Student: One arginine on a helix of this target takes both a salt bridge and a hydrogen bond from the starting nanobody. The target is the protein component of ribonuclease P from Bacteroidota: MQLSQRFRKNERLCSRYLIEKLFKEGSSFLVFPIRVTYFQIEGREIARLKSPLQVMFSVSKKRFKKSVQRNRIKRLMRECWRINKSPLTEKINKHEKHIIISLVFIGESIPDFALLNTKIISIIKRLNHLIIGNNTHLPNEK

The nanobody, numbered sequentially and not by an antibody scheme, starts as: QVQLVESGGGLVQAGGSLRLSCAASGSPVSSQDIGWYRQAPGKQRELVAAIEFDGTISYADSVKGRFTLSRDNAKNTVYLQMNSLKPEDTAVYYCNVFGDRDYWGQGTQVTVSS

Backbone model:
């Protein structure tokens, strides 16, 4: 039960190479106050991943100067992600996808948990649609 | 970051039609929630039609039945087909992603003469 909802160290996107690739080649969308960037890893680069899904959380230093504030927001995002991620991770595993994601908070104030949780649910639904729902004659057939 | 550019405005007589285009670059239009907005002189900008990433479309009551929103993923473009145009539809029309308050394009002028 708790194990299936844990956010483990191997699910954390930390590779400088993969992070650079994510922001250079990834696609983005906004579910205000969170900007999402995502990229599907294919081919031999799959070996660089410790988990089929890796996620990083960050907060704009432009809007939040104090690290205590940024760390608080990151923890909130990570907790909301942890409790809601299962539908996405299950489908990624089922379809043998390998995805790297960045969630960047761009809001102007520290969000309450309920609002942030609603937004993370919406992000997961959109990612599920974009990653799984784009199987109309695309990459897995080459 | 997705970039959006509006086009297709012009001068048309009442009862006529125009098709506006919202061309996207930088990210797929299919991953965005996009709205068409309009602003008449002296009035506030208002949302007239929206398409969400999953294809869900909604319209303001003032344009429902006359305007049709569509998305062409191959061209990375959202279209607003405007039929049965009225002088009250005269405005600058903008497309934007939901939640992006800081960045608006130049828009495209639609003028409906009586």

Tutor: That arginine is the target's R126. It pairs with binder D33 and the backbone of binder S31, while binder F53 rests against it. All structures and outcomes here are model predictions, and experiments might disagree. We compare each variant with the best design so far, the parent sequence.

Student: Binder S31 also packs on target L130, E52 has no steady partner, and D100 grazes target L30. Is S31L+E52D+D100Y predicted to bind better, worse or the same?

Tutor: Worse. The model finds no reliable pose, so contacts cannot tell us which mutation is responsible.

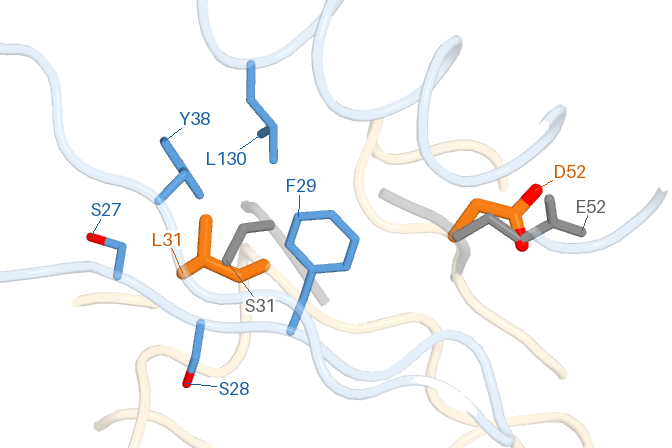
S31L and E52D with target F29, Y38 and L130, showing old side chains in gray, new ones in orange and target residues in blue. Throughout, dashed lines are the polar contacts of just the one model drawn; a bond that most other predictions lack is treated as absent in the text.

Student: Binder S30 brushes target L130, S31 contacts R126 and L130, and F98 grazes target L30. Does S30M+S31L+F98L make the binder stickier?

Tutor: Yes, stickier in the prediction, and it becomes the parent sequence. The pose shifts. M30 packs on target H129, and L31 lies against target F29, Y38 and L130 while keeping its backbone bond to R126. L98 only skims the surface, but binder V97 now meets target L30. Nonpolar side chains probably suit this greasy patch better than serines, though no mutation can take sole credit.

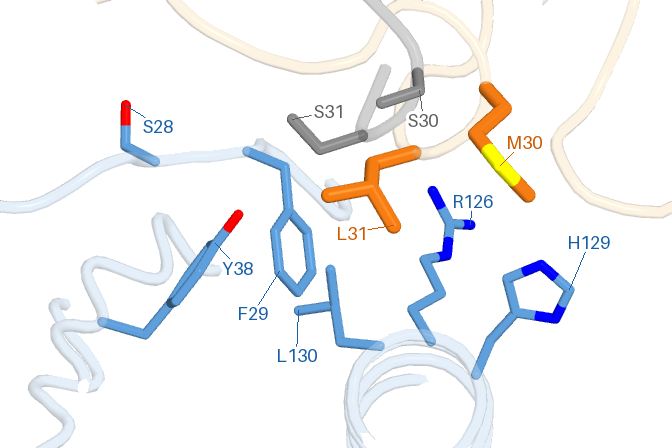
S31L and S30M with target F29, Y38, R126, H129 and L130.

Student: Binder S27 hydrogen-bonds to the backbone of target S28, D33 pairs with R126, and F53 packs on R126 and H129. Would S27D+D33P+F53I be an upgrade?

Tutor: No, a large predicted downgrade, with no dependable pose. Losing the salt bridge and an aromatic face together may leave R126 poorly held.

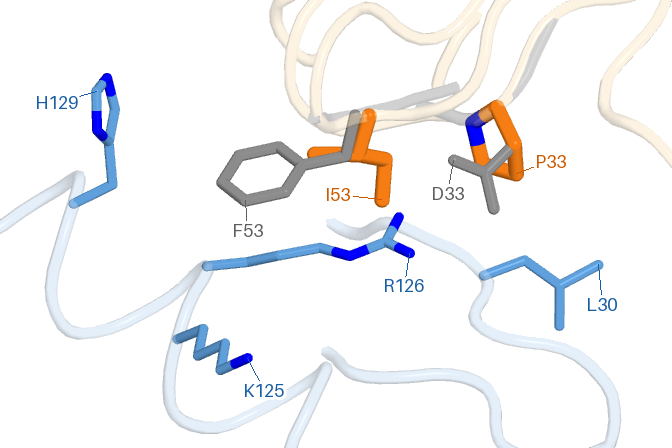
F53I and D33P overlaid on the parent's pose, with target K125, R126 and H129.

Student: Binder D102 just reaches target R63. Would D102K count as affinity maturation?

Tutor: No, computed affinity erodes sharply, and the model cannot place the binder with confidence. Lysine would bring a positive charge toward arginine, so repulsion is a plausible cause. Even a faint contact can be sensitive to charge.

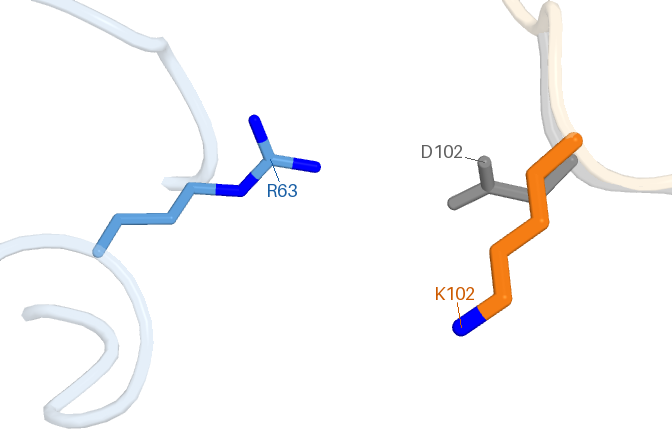
D102K overlaid on the parent's pose, with target R63.

Student: Binder M30 packs on target H129. What's the verdict on M30R?

Tutor: Unfavourable, with weaker predicted binding. R30 finds no steady partner, and the pose shifts. Binder Q1 gains target R35, but L31 loses target F29 and Y38, and binder D102 nears the like-charged target E108. Methionine may help seat the loop in a way that charged arginine cannot.

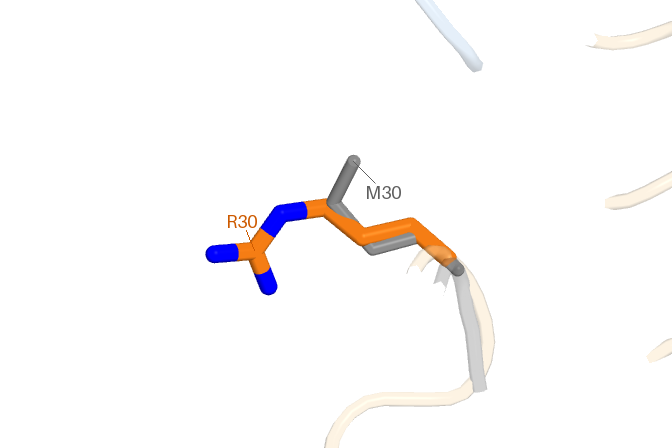
M30R, with the old binder overlaid on the new pose and no target residue close enough to draw.

Student: Binder S27 bonds to target S28, M30 contacts H129, and G99 grazes target L30 and F32. Is S27L+M30N+G99I expected to bind worse?

Tutor: Yes, far worse, and no convincing pose emerges. Leucine cannot make serine's side-chain hydrogen bond, and isoleucine may crowd the glycine's place, but the effects can't be separated.

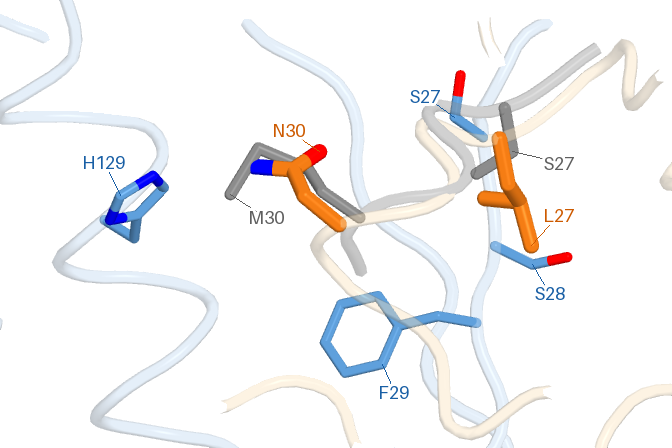
S27L and M30N overlaid on the parent's pose, with target S28, F29 and H129.

Student: Binder E52 has no lasting contact with the target. Is E52D alone predicted to be better, worse or the same?

Tutor: Better, so it joins the parent sequence. D52 has no steady contact either, but its neighbour F53 now also packs on target K125, and binder D54 forms a salt bridge with that lysine. The shorter acid may let CDR2 settle against the helix.

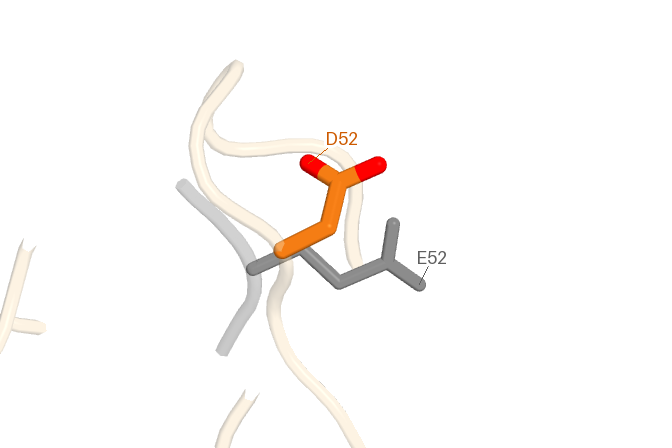
E52D, with no target residue close enough to draw.

Student: Binder F53 now covers target K125, R126 and H129, while L98 and G99 brush target L30 and F32. Does F53H+L98F+G99W make it stickier?

Tutor: No, much less sticky by prediction, with no trustworthy pose. Histidine offers a smaller, more polar ring, and tryptophan may need more room than glycine leaves.

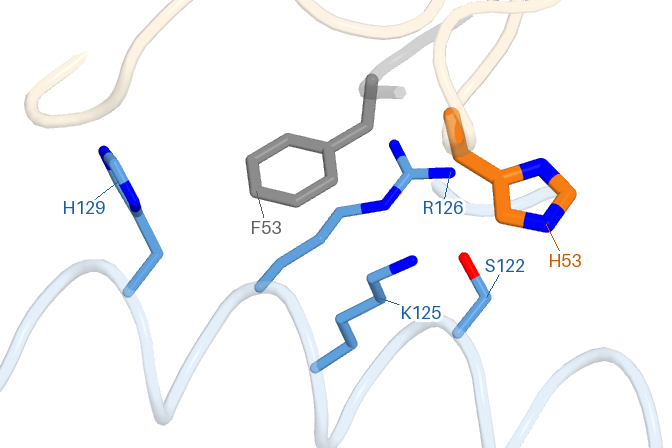
F53H overlaid on the parent's pose, with target K125, R126 and H129.

Student: Binder L31 contacts target F29, L130 and R126, F53 lies on the helix, and R101 grazes target E108. Suppose we swap in L31V+F53S+R101Y. Is that an upgrade?

Tutor: No, a steep computed downgrade, and the placement is uncertain. Shrinking two packing side chains at once probably sacrifices too much buried surface.

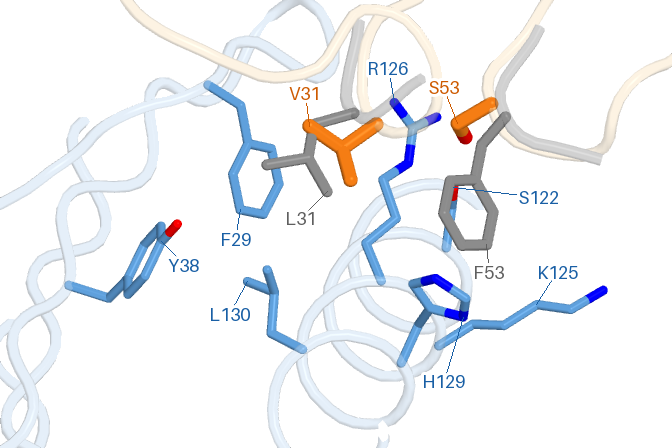
F53S and L31V overlaid on the parent's pose, with target F29, R126, H129 and L130.

Student: In this parent's model, binder M30 and D52 have no steady partners, and L98 skims target L30 and F32. Would M30R+D52E+L98F mature affinity?

Tutor: No, predicted affinity falls a long way. R30 merely brushes target H129 and L130, E52 has no steady contact, and F98 grazes what leucine did. These contacts explain little, but the result fits the single mutations, which favoured methionine at 30 and aspartate at 52.

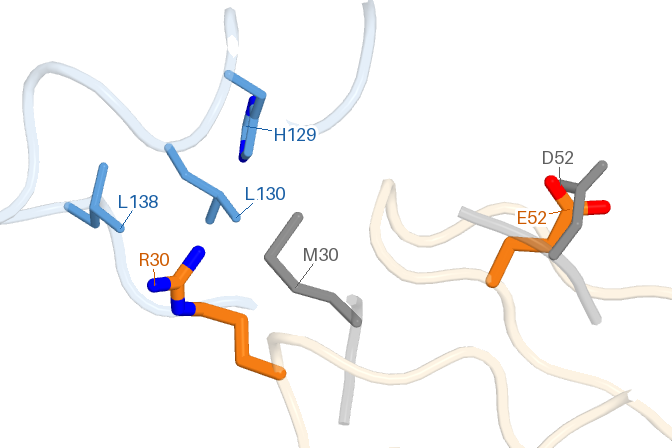
M30R and D52E with target H129, L130 and L138.

Student: Binder Q32 packs on target F29, D33 pairs with R126, and L98 lightly touches target L30 and F32. What's the verdict on Q32M+D33Y+L98Y?

Tutor: Very unfavourable for predicted binding, with no settled pose. Tyrosine cannot replace the negative charge facing R126, though the other mutations may also contribute.

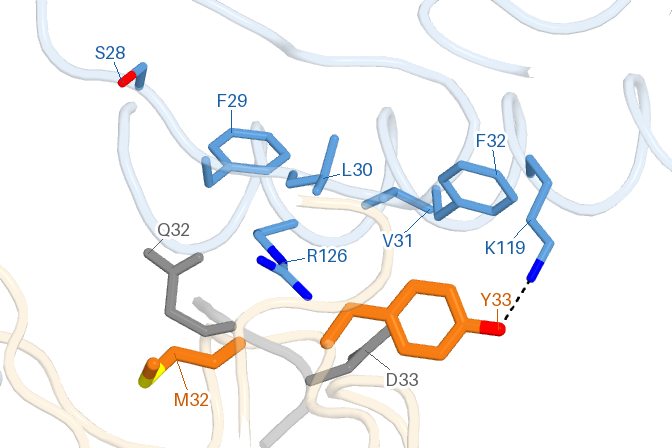
D33Y and Q32M with target F29, L30 and R126.

Student: Binder I34 has no steady target contact, D100 grazes target L30, and R101 grazes E108. Is I34L+D100Y+R101S expected to bind worse?

Tutor: Yes, far worse, and the model gives no reliable arrangement. Such faint starting contacts don't explain the loss.

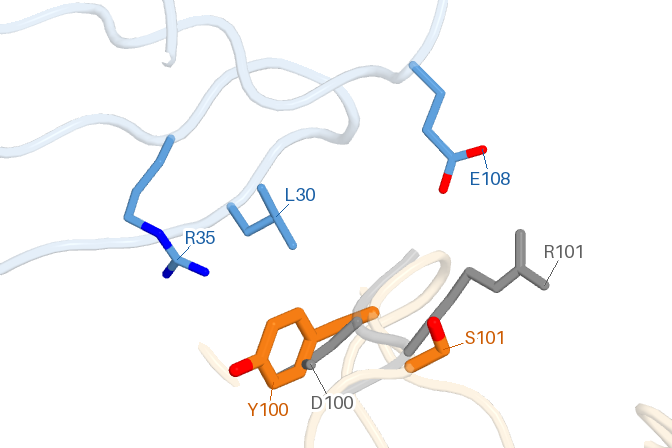
D100Y and R101S overlaid on the parent's pose, with target L30, R35 and E108.

Student: Binder F53 packs on target K125, R126 and H129, D54 pairs with K125, and L98 skims target L30 and F32. Is F53I+D54K+L98I predicted to be better, worse or the same?

Tutor: About the same, so the parent sequence stays. The pose, however, is different. I53 packs on target R72, and K54 pairs with target D112 and bonds to the backbone of I110. I98 lies against target L76, E79 and F113, with a backbone bond to R75. The tie therefore doesn't show that the original site tolerates these mutations.

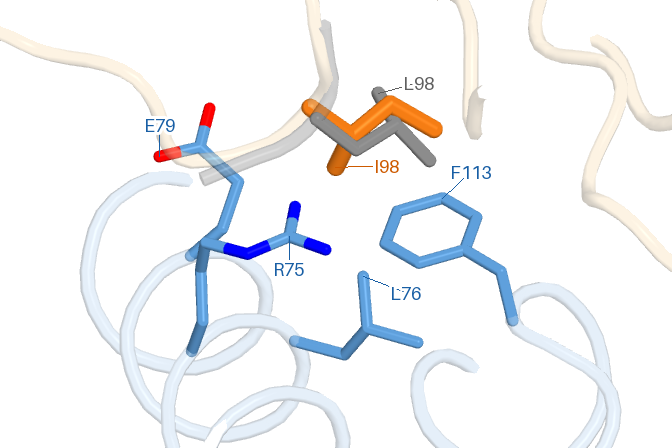
L98I with target R75, L76, E79 and F113, the old binder overlaid on the new pose.

Student: Binder F53 and D54 both engage target K125, and G99 brushes target L30 and F32. Does F53D+D54N+G99E make it stickier?

Tutor: No, far less sticky in the model, which cannot settle on a pose. Moving the acid from 54 to 53 gives up both the ring and the existing salt bridge, and glutamate may sit badly beside nonpolar residues.

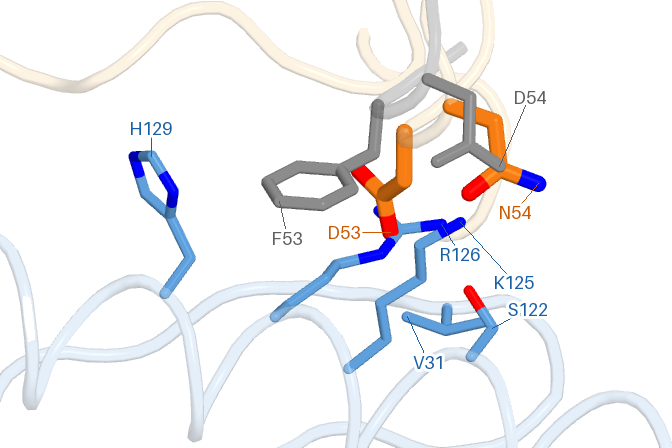
F53D and D54N overlaid on the parent's pose, with target K125, R126 and H129.

Student: Binder Q32 packs on target F29. Would Q32M alone be an upgrade?

Tutor: No, a large predicted downgrade. The pose shifts and M32 only grazes target L30 and R126, although binder D100 gains packing on target F32. Glutamine's amide can hydrogen-bond to the strand's backbone, as it does with target S28 in the starting design, so polarity may matter here.

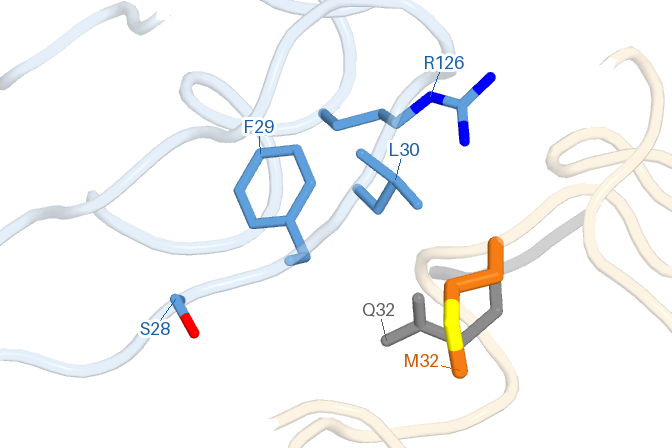
Q32M with target S28, F29, L30 and R126.

Student: Binder I57 and S58 have no steady partners, and D100 grazes target L30. Would I57L+S58N+D100Y mature affinity?

Tutor: Yes, predicted affinity matures, and this becomes the parent sequence. In a shifted pose, Y100 packs on target L30, F32 and I106, L57 meets target K142, and N58 stays free. Binder D102 forms a salt bridge with R63, though it also nears E108. A ring plausibly suits that nonpolar patch better than an acid. Still, D100Y also appears in two variants that fare worse, so its companions seem to matter.

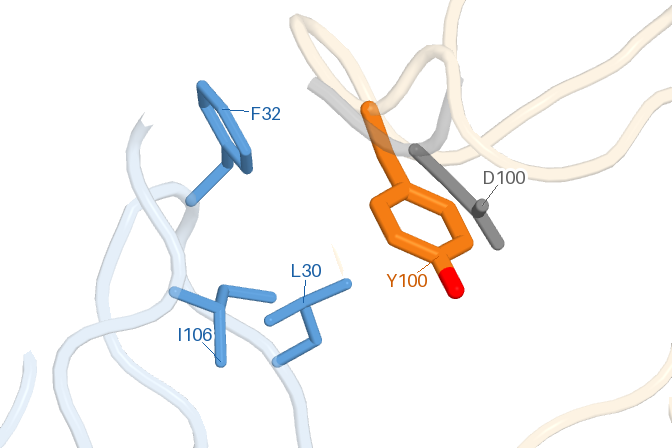
D100Y with target L30, F32 and I106.

Student: Binder L31 packs on target F29 and L130, with a backbone bond to R126. What's the verdict on L31F?

Tutor: Unfavourable, with weaker computed binding. F31 keeps those contacts and adds target H129, so lost contacts aren't the explanation. The rigid ring may simply fit less comfortably than leucine.

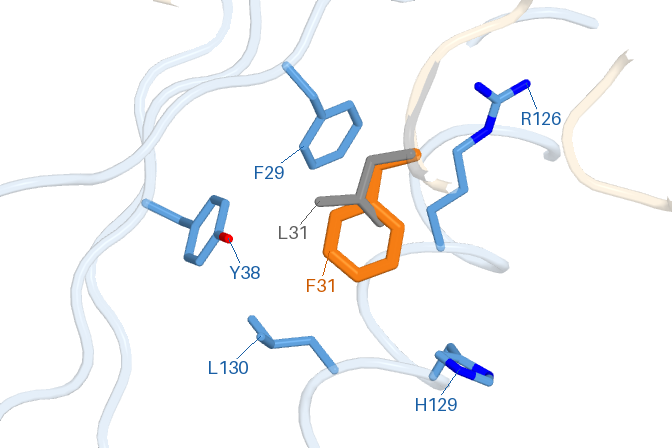
L31F with target F29, Y38, R126, H129 and L130.

Student: Binder Q32 packs on target F29 and now bonds to the backbone of target L30. L57 touches K142, and Y100 covers target L30, F32 and I106. Is Q32L+L57P+Y100F expected to bind worse?

Tutor: Yes, far worse, with no credible pose. Losing the amide at 32 echoes Q32M, but proline could also distort the backbone, and the tyrosine hydroxyl is gone too.

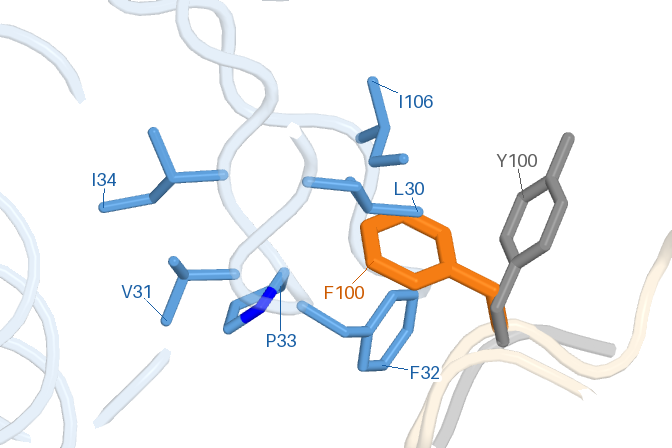
Y100F overlaid on the parent's pose, with target L30, F32 and I106.

Student: Which design comes out best overall?

Tutor: The one carrying S30M+S31L+F98L, E52D and I57L+S58N+D100Y. Its modelled interface is confident, and it is predicted to bind far better than the start: QVQLVESGGGLVQAGGSLRLSCAASGSPVMLQDIGWYRQAPGKQRELVAAIDFDGTLNYADSVKGRFTLSRDNAKNTVYLQMNSLKPEDTAVYYCNVLGYRDYWGQGTQVTVSS

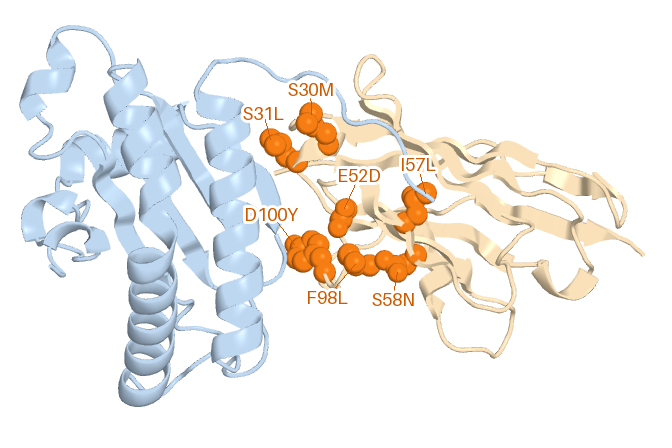
The whole final complex, with the target pale blue, the binder pale orange and side chains that differ from the start as orange spheres.

Student: So what does this target want from a binder?

Tutor: The predictions favour acids facing its positive residues: binder D33 at R126, D54 at K125 and D102 at R63. They favour nonpolar packing alongside, with binder M30 on H129, L31 on target F29 and L130, and F53 across K125, R126 and H129. Binder V97 meets target L30, and Y100 covers that leucine plus target F32 and I106. Binder Q1, S27 and Q32 hydrogen-bond to the target's strand, and a short acid at 52 seems to help indirectly.

Single mutations argue against lysine at binder position 102, arginine at 30, phenylalanine at 31 and methionine at 32. Replacing binder S27, D33, F53, D54 or G99 also looks risky, although that evidence comes only from combined mutations.